The target was a PPC domain-containing protein from an unclassified member of the Parcubacteria group, possibly one domain of a longer chain.

Target sequence: MIVFKKGEDFIPALKRYFQKHKIKSASFFGLGGFLKAELAFYDLKTRKYNEKKFDGPFEVPSLVGNLAQAEGKDFMHIHAVLGKKNFQAFGGHLLSATVGGTLELTILPEAGLSRKLDKGTGLRLLNI

Starting nanobody (VHH), numbered sequentially from its first residue: QVQLVESGGGLVQAGDSLRLACAASGITSSPYAMGWFRQAPGKEREYIARIKWREGTAYYADSVKGRYTISRDNAKNTAYLQMNSLKPEDTANYYCAAKLQPYSGTSAELYDYWGQGTQVTVSS

In silico complex, binder last:
């Protein structure tokens, strides 16, 4: 279990954690809050990310992801759900986020996860 | 193997312009974005600009907005940084970087490949 504090830039902080602890493959999930986030939707027809910034604050009732190796580099794939103060929820592929009150992440070790570019989708998919 | 090689640095006078180039080789697939960072002696590496490789959308740090322009030539796998109205404070080693993933933000940890750097020195 790891905890991120208010104001932290979540994605680079998580990358630093994996690098510091020499973790190359993992599954992870968590919850907490974001002050702001940027999400993407990948359009399979155009093979482009439709990206949007969202000013918070938000509840984060669900964040899920994994760490794999792609072309010898760390590759984190993260999706999040954001809850508004009216309790409507939305989500997508997480591009960036600033931690709100807290973010609590459970990390499960994995063995040898890798990703390879898939020409059919244009995405780097898990090679299992 | 992927290599990024910067060129175009040098010694110039305040008010001058320089154009940096970053040639990429050994790439088997296009990156999501390429960017420029700089590092002055005794300071942390500073984000300058990035360009989304496919769309050509450019983003800039506030410290250089209006003076620097990032561009790319997809056919040559090359990114460019046009630097105008240079000041002594712009003196630094300038690094090209590339990232595979669609992370946003300005942190150097988001970038997967780095060049060796090219020195820009601006004399008063």
């Amino acid at each position: 279990m790891i905890v991120f504090k208010k104001g932290e830039d979540f994605i680079p902080a998580l990358k630093r954690y994996f690098q510091k602890h020499k973790i190359k493959s993992a599954s992870f999930f968590g919850l907490g809050g974001f002050l702001k986030a940027e999400l993407a939707f990948y359009d399979l027809k155009t093979r482009k990310y439709n990206e949007k910034k969202f000013d918070g604050p938000f509840e984060v009732p669900s964040l899920v992801g994994n760490l794999a190796q792609a072309e010898g580099k760390d590759f984190m794939h993260i999706h999040a759900v954001l809850g508004k103060k009216n309790f409507q929820a939305f989500g997508g592929h997480l591009l960036s986020a600033t931690v709100g009150g807290t973010l609590e992440l459970t990390i499960l070790p994995e063995a040898g996860l890798s990703r390879k570019l898939d020409k059919g989708t244009g995405l780097r998919l898990l090679n299992i | 193997q992927v290599q990024l090689v910067e060129s175009g640095g040098g010694l110039v006078q305040a008010g001058d312009s320089l154009r940096l180039a970053c040639a990429a080789s050994g790439i088997t697939s296009s990156p999501y974005a390429m960017g420029w960072f700089r590092q002055a002696p005794g300071k942390e590496r500073e984000y300058i600009a990035r360009i989304k490789w496919r769309e050509g959308t450019a983003y800039y740090a506030d410290s250089v907005k209006g003076r620097y322009t990032i561009s790319r030539d997809n056919a040559k796998n090359t990114a460019y940084l046009q630097m105008n109205s240079l000041k002594p404070e712009d003196t630094a080693n300038y690094y090209c970087a590339a990232k595979l993933q669609p992370y946003s933000g300005t942190s150097a940890e988001l970038y997967d490949y780095w060049g060796q750097g090219t020195q820009v020195t601006v004399s008063s």

No binding was measured for any design; the structures and the effects of mutations described here were all computed with a structure prediction model.

The first design carried p.Glu55Asp/p.Glu109Gln, in CDR2 and CDR3 of the binder. It outperformed its parent, the starting nanobody, in silico and became the new parent. Glu55 had only grazed target residues Lys48 and Tyr49, and Asp55 made no steady contact. Glu109 had packed on target Arg16 and formed a salt bridge with it. Gln109 gave up that salt bridge but packed on Pro12, Lys15 and Arg16, with a side-chain hydrogen bond to Gln19 and a backbone hydrogen bond to Lys15. Nearby, Tyr103 gained packing on Leu95 and Leu110 on Ile11, while Leu100 lost Arg124 and Pro102 lost His93. An uncharged polar side chain may have suited this mixed helical surface, but the two mutations were not separated, so neither can be credited alone.

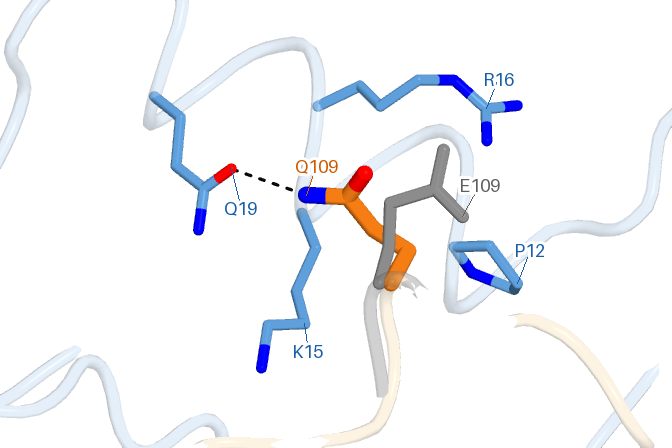
Close-up of p.Glu109Gln, with the old side chain in gray, the new one in orange and target residues Pro12, Lys15, Arg16 and Gln19 in blue. These views use one predicted model apiece and draw its polar contacts as dashes; the text counts only contacts that most of the models share.

The second design carried p.Ser104Thr, in CDR3. Computed binding went up, and this design replaced the parent. Ser104 had hydrogen-bonded to target residues Glu38 and Ser96 and paired backbone to backbone with Leu95. Thr104 kept all of these bonds and also packed on Glu38 and Leu95. The likely benefit was the extra methyl group, which added contact without costing the hydroxyl.

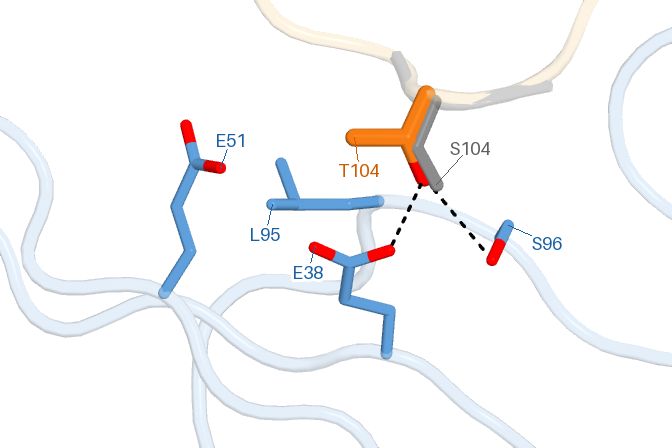
Close-up of p.Ser104Thr, with target residues Glu38, Glu51, Leu95 and Ser96.

The third design carried p.Ser30Arg, in CDR1. It performed on a par with the parent in silico, and the parent was kept. Ser30 had sat at the margin of the interface, with only slight contact to target Arg124. Arg30 formed a hydrogen bond to Arg124 through its backbone, but its long side chain found no partner. A positive charge near another arginine had little obvious to offer, which may be why nothing was gained.

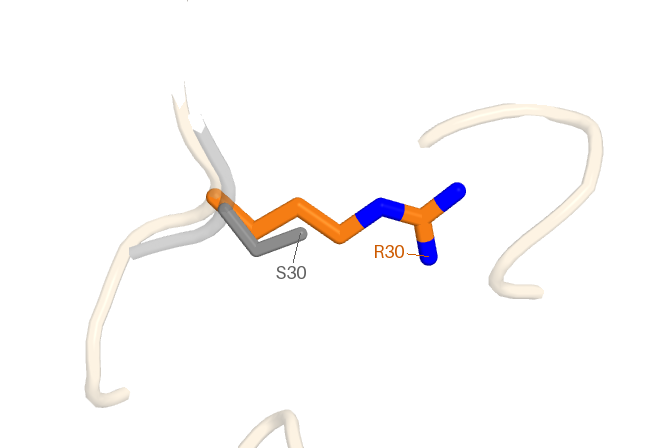
Close-up of p.Ser30Arg, where no target residue is close enough to be drawn.

The fourth design carried p.Gln101Lys/p.Thr104Ser, both in CDR3. It underperformed the parent in silico by a large margin and was dropped. In the parent, Gln101 packed on target Phe75 and its side chain hydrogen-bonded to the backbone of Met76, while Thr104 held Glu38, Leu95 and Ser96. With both residues changed, the model could not settle on a reliable placement of the binder, so there were no new contacts to interpret. Ser104 had been present in an earlier, workable parent, which makes Lys101 the likelier source of trouble, but this design alone could not show it.

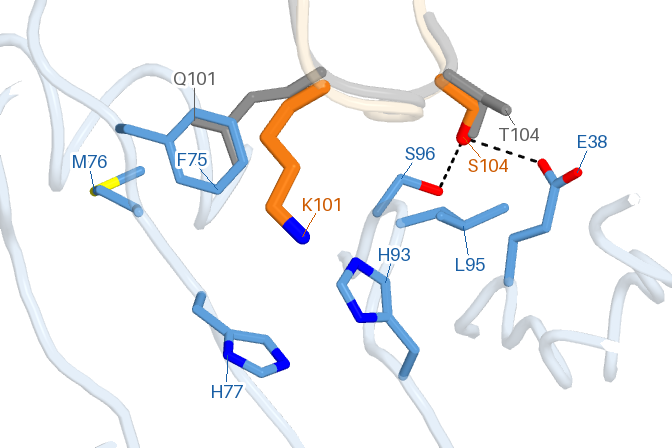
Close-up of p.Gln101Lys/p.Thr104Ser, with target residues Glu38, Phe75, Met76, His77, His93, Leu95 and Ser96.

The fifth design carried p.Tyr103Trp, in CDR3. It outperformed the parent in silico and was carried forward. Tyr103 had packed on target residues Ile11, Met76 and Leu95, and its side chain had hydrogen-bonded to the backbone of Met76. Trp103 lost that bond but kept the packing on all three residues, and neighboring Leu100 gained packing on Lys73. The larger aromatic surface probably suited this greasy patch well enough to outweigh the lost hydrogen bond.

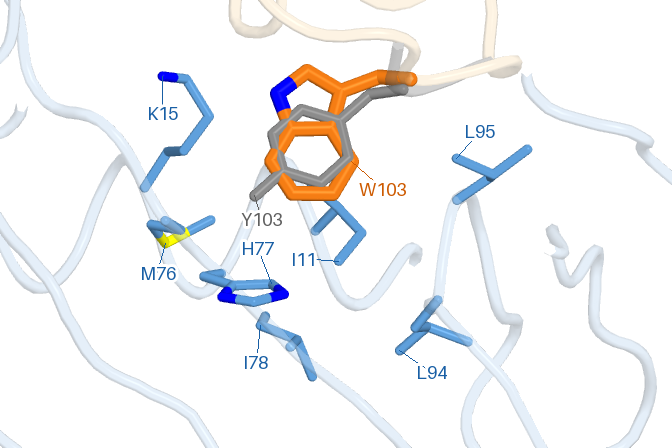
Close-up of p.Tyr103Trp, with target residues Ile11, Lys15, Met76, His77, Ile78, Leu94 and Leu95.

The sixth design carried p.Gln101Phe, in CDR3. Computed binding went down sharply, and the parent stayed in place. Gln101 had combined packing on target Phe75 with a side-chain hydrogen bond to the backbone of Met76. Phe101 still packed on Phe75 but, having no polar group in its side chain, could not make the bond to Met76. Leu100 gained a backbone hydrogen bond to Arg124, which did not compensate. The loss of the polar contact was the likeliest cause.

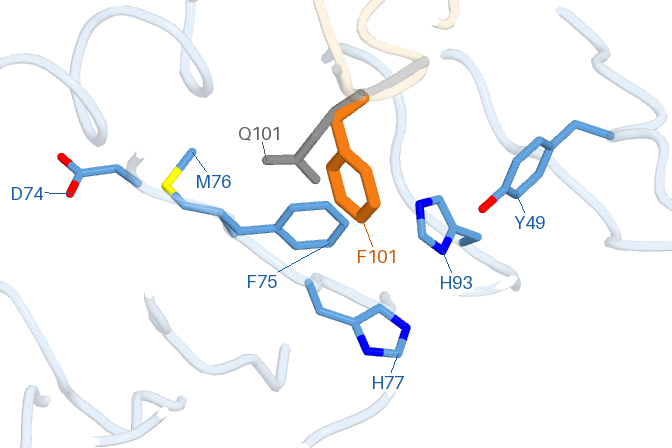
Close-up of p.Gln101Phe, with target residues Tyr49, Asp74, Phe75, Met76, His77 and His93.

The seventh design carried p.Ser30Tyr, in CDR1. Its computed binding was essentially unchanged, and the parent was retained. Ser30 had made only marginal contact with target Arg124, and Tyr30 did no more. A bulky aromatic ring can help only where it meets a surface, and here it apparently met none.

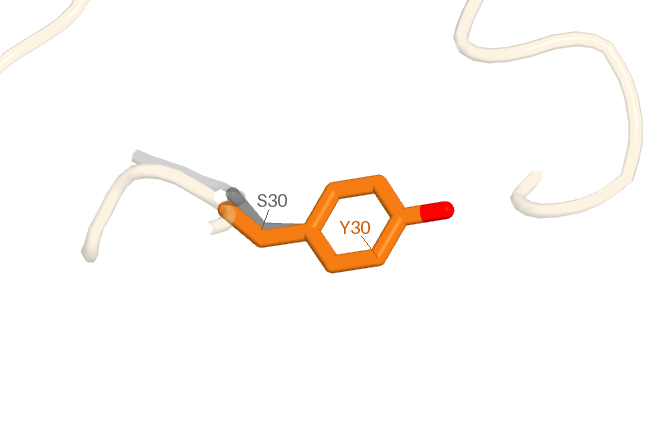
Close-up of p.Ser30Tyr, where no target residue is close enough to be drawn.

The eighth design carried p.Gln101Lys alone, now beside Trp103 and Thr104. It fell far short of the parent in silico and was not carried forward. Lys101 kept the packing on target Phe75 and gained a hydrogen bond to His93, but lost the one to the backbone of Met76. Contacts elsewhere also went: Ser29 to Glu71, Arg54 to the backbone of Arg47, and Leu100 to Lys73; Trp103 gained packing on Ile78. As with Phe101, the missing bond to Met76 offered the simplest explanation. The result also showed that Lys101 was harmful without any change at position 104.

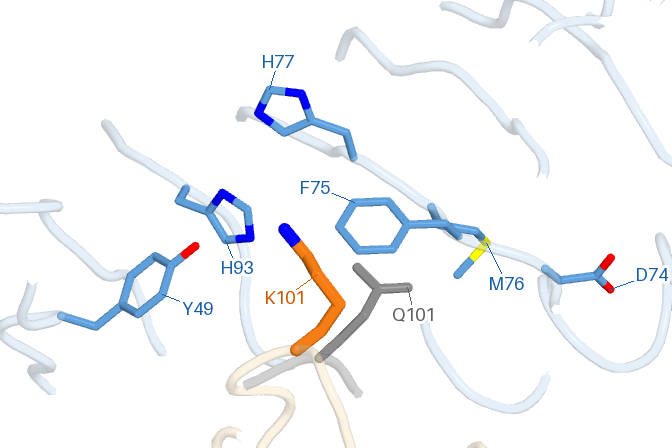
Close-up of p.Gln101Lys, with target residues Tyr49, Asp74, Phe75, Met76, His77 and His93.

The ninth design carried p.Tyr32Ala, in CDR1. Computed binding held level, and the parent remained. Tyr32 had hydrogen-bonded to target Glu51; Ala32, small and apolar, made no steady contact with the target. The hydrogen bond to Glu51 therefore seemed to contribute little to the predicted binding.

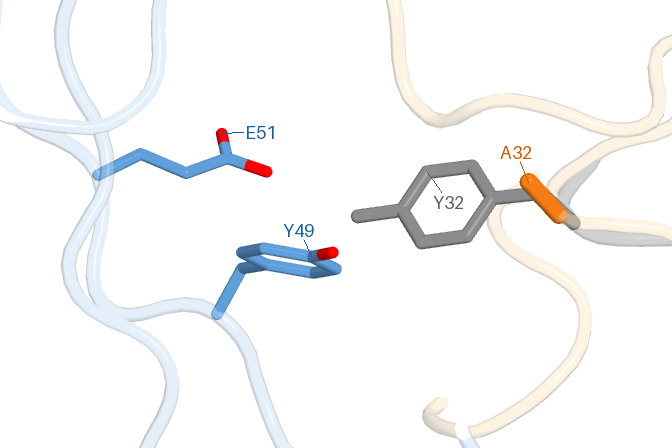
Close-up of p.Tyr32Ala, with target residues Tyr49 and Glu51.

The tenth design carried p.Tyr113Leu, near the end of CDR3. It underperformed the parent in silico and was set aside. Tyr113 had packed on target Lys73, and Leu113 did so too. Around it, however, Asp112 lost its packing on Lys73, Ser29 lost its hydrogen bond to Glu71, and Arg54 came near the like-charged Lys48. Leucine has no aromatic ring to lay against a lysine, which may explain part of the loss.

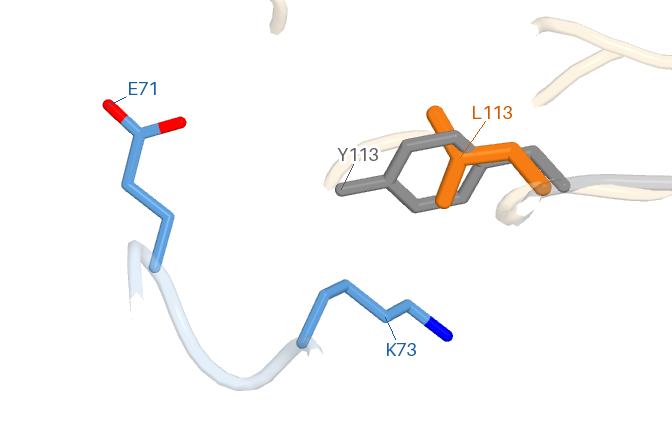
Close-up of p.Tyr113Leu, with target residues Glu71 and Lys73.

The eleventh design carried p.Gln109Thr, in CDR3. It matched the parent in silico, so the parent was unchanged. Gln109 had packed on target residues Pro12, Lys15 and Arg16 and hydrogen-bonded to Gln19. The shorter Thr109 kept only the packing on Pro12 and Lys15. Reach to Arg16 and Gln19 thus appeared dispensable, perhaps because a small, uncharged polar side chain was enough here.

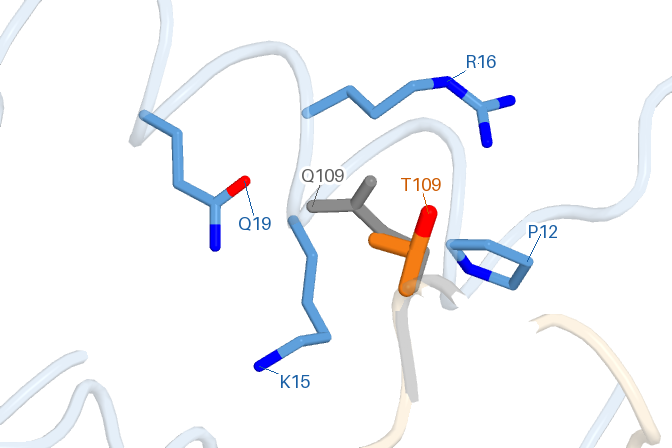
Close-up of p.Gln109Thr, with target residues Pro12, Lys15, Arg16 and Gln19.

The twelfth design carried p.Ser30Gly, in CDR1. Its computed binding was about equal to the parent's, and the parent was kept. Gly30 lost even the marginal contact with target Arg124. Ser29 also lost its hydrogen bonds to Glu71 and Arg124, and Leu100 its packing on Lys73. That these losses brought no clear penalty suggested that this edge of the interface carried little weight.

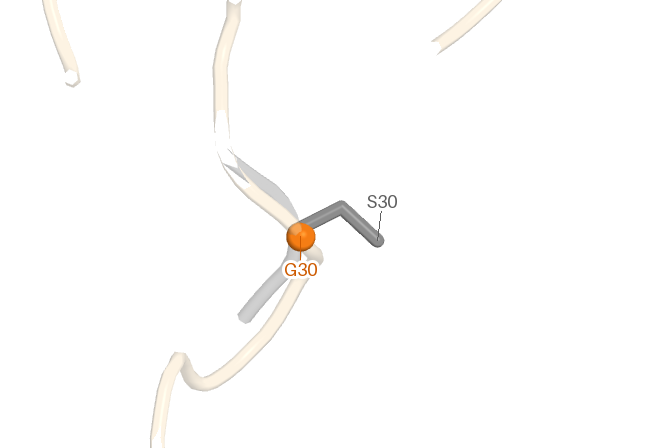
Close-up of p.Ser30Gly, where no target residue is close enough to be drawn.

The thirteenth design carried p.Thr104Met, in CDR3. Computed binding went down, and the parent was retained. Thr104 had hydrogen-bonded to target residues Glu38 and Ser96. Met104 kept the packing on Glu38 and Leu95 and the backbone pairing with Leu95, but lost both of those bonds. Methionine has no hydroxyl, so polar partners were probably left unsatisfied.

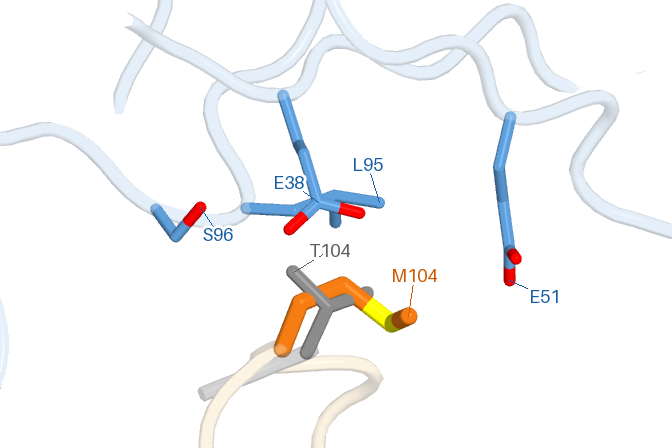
Close-up of p.Thr104Met, with target residues Glu38, Glu51, Leu95 and Ser96.

The fourteenth design carried p.Tyr32Asp, in CDR1. It performed much like the parent in silico, and the parent stayed. The hydrogen bond from Tyr32 to target Glu51 disappeared, and Asp32 made no steady contact. An acid had no evident attraction to offer a glutamate, yet its loss of contact cost as little as alanine's had.

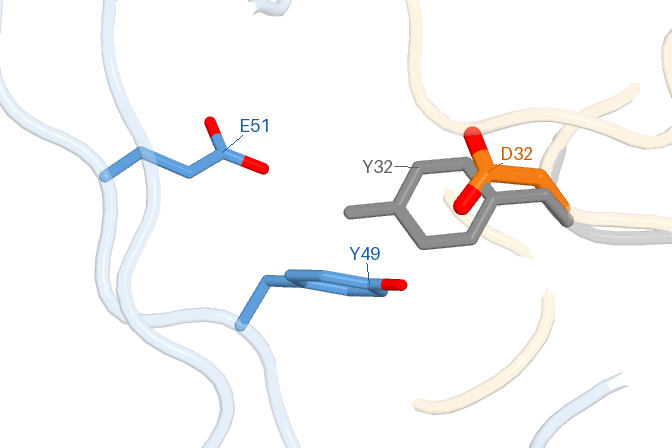
Close-up of p.Tyr32Asp, with target residues Tyr49 and Glu51.

The fifteenth design carried p.Leu100Asp, in CDR3. It underperformed the parent in silico and was not adopted. Leu100 had packed on target Lys73; Asp100 packed on Arg124 instead and lay close to Glu71, which bears the same charge. Ser29 lost its hydrogen bond to Glu71, and Asp112 its packing on Lys73. Repulsion between Asp100 and Glu71 was a plausible reason for the drop.

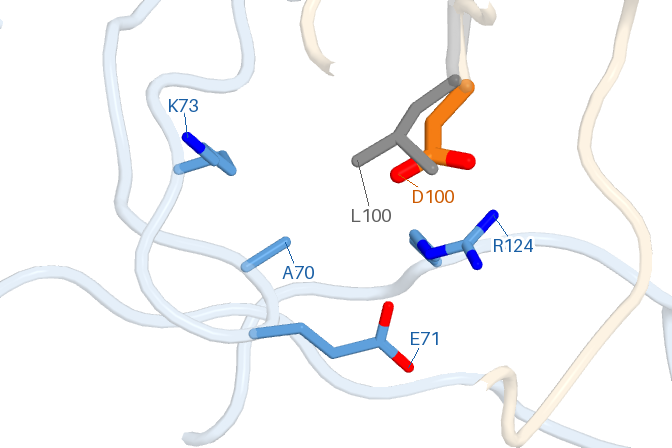
Close-up of p.Leu100Asp, with target residues Ala70, Glu71, Lys73 and Arg124.

The best design overall was therefore the fifth, which combined p.Glu55Asp/p.Tyr103Trp/p.Ser104Thr/p.Glu109Gln and outperformed the starting nanobody in silico by a large margin.

Final nanobody: QVQLVESGGGLVQAGDSLRLACAASGITSSPYAMGWFRQAPGKEREYIARIKWRDGTAYYADSVKGRYTISRDNAKNTAYLQMNSLKPEDTANYYCAAKLQPWTGTSAQLYDYWGQGTQVTVSS

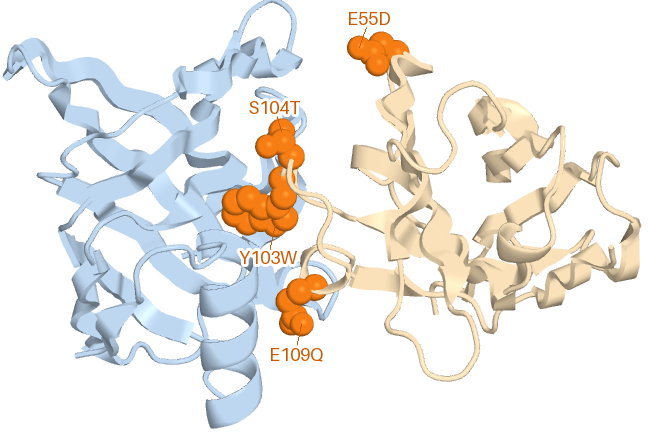
The whole final complex, with the target in pale blue, the binder in pale orange and the side chains that differ from the start as orange spheres.

For this target, the predictions favored a binder that concentrated its contacts in CDR3. Position 101 was the most sensitive: it needed a side chain that could both pack on target Phe75 and hydrogen-bond to the backbone of Met76, as glutamine did. Phenylalanine and lysine kept the packing without that bond, and both fared far worse. Position 103 favored a large aromatic residue against Ile11, Met76 and Leu95, with tryptophan ahead of tyrosine. Position 104 wanted a small side chain with a hydroxyl for Glu38 and Ser96; threonine did better than serine, and methionine did worse than threonine.

At the edge of CDR3, tyrosine was preferred to leucine at position 113, beside Lys73, although the contacts explained this only in part. Position 100 favored apolar leucine over aspartate, and a negative charge close to Glu71 was best avoided. Position 109 accepted glutamine or threonine equally. Whether removing the original glutamate there helped remained uncertain, because that mutation was tested only together with p.Glu55Asp.

In CDR1, positions 30 and 32 tolerated every change tried without a clear gain or loss, so the predictions gave little reason to look for improvement there.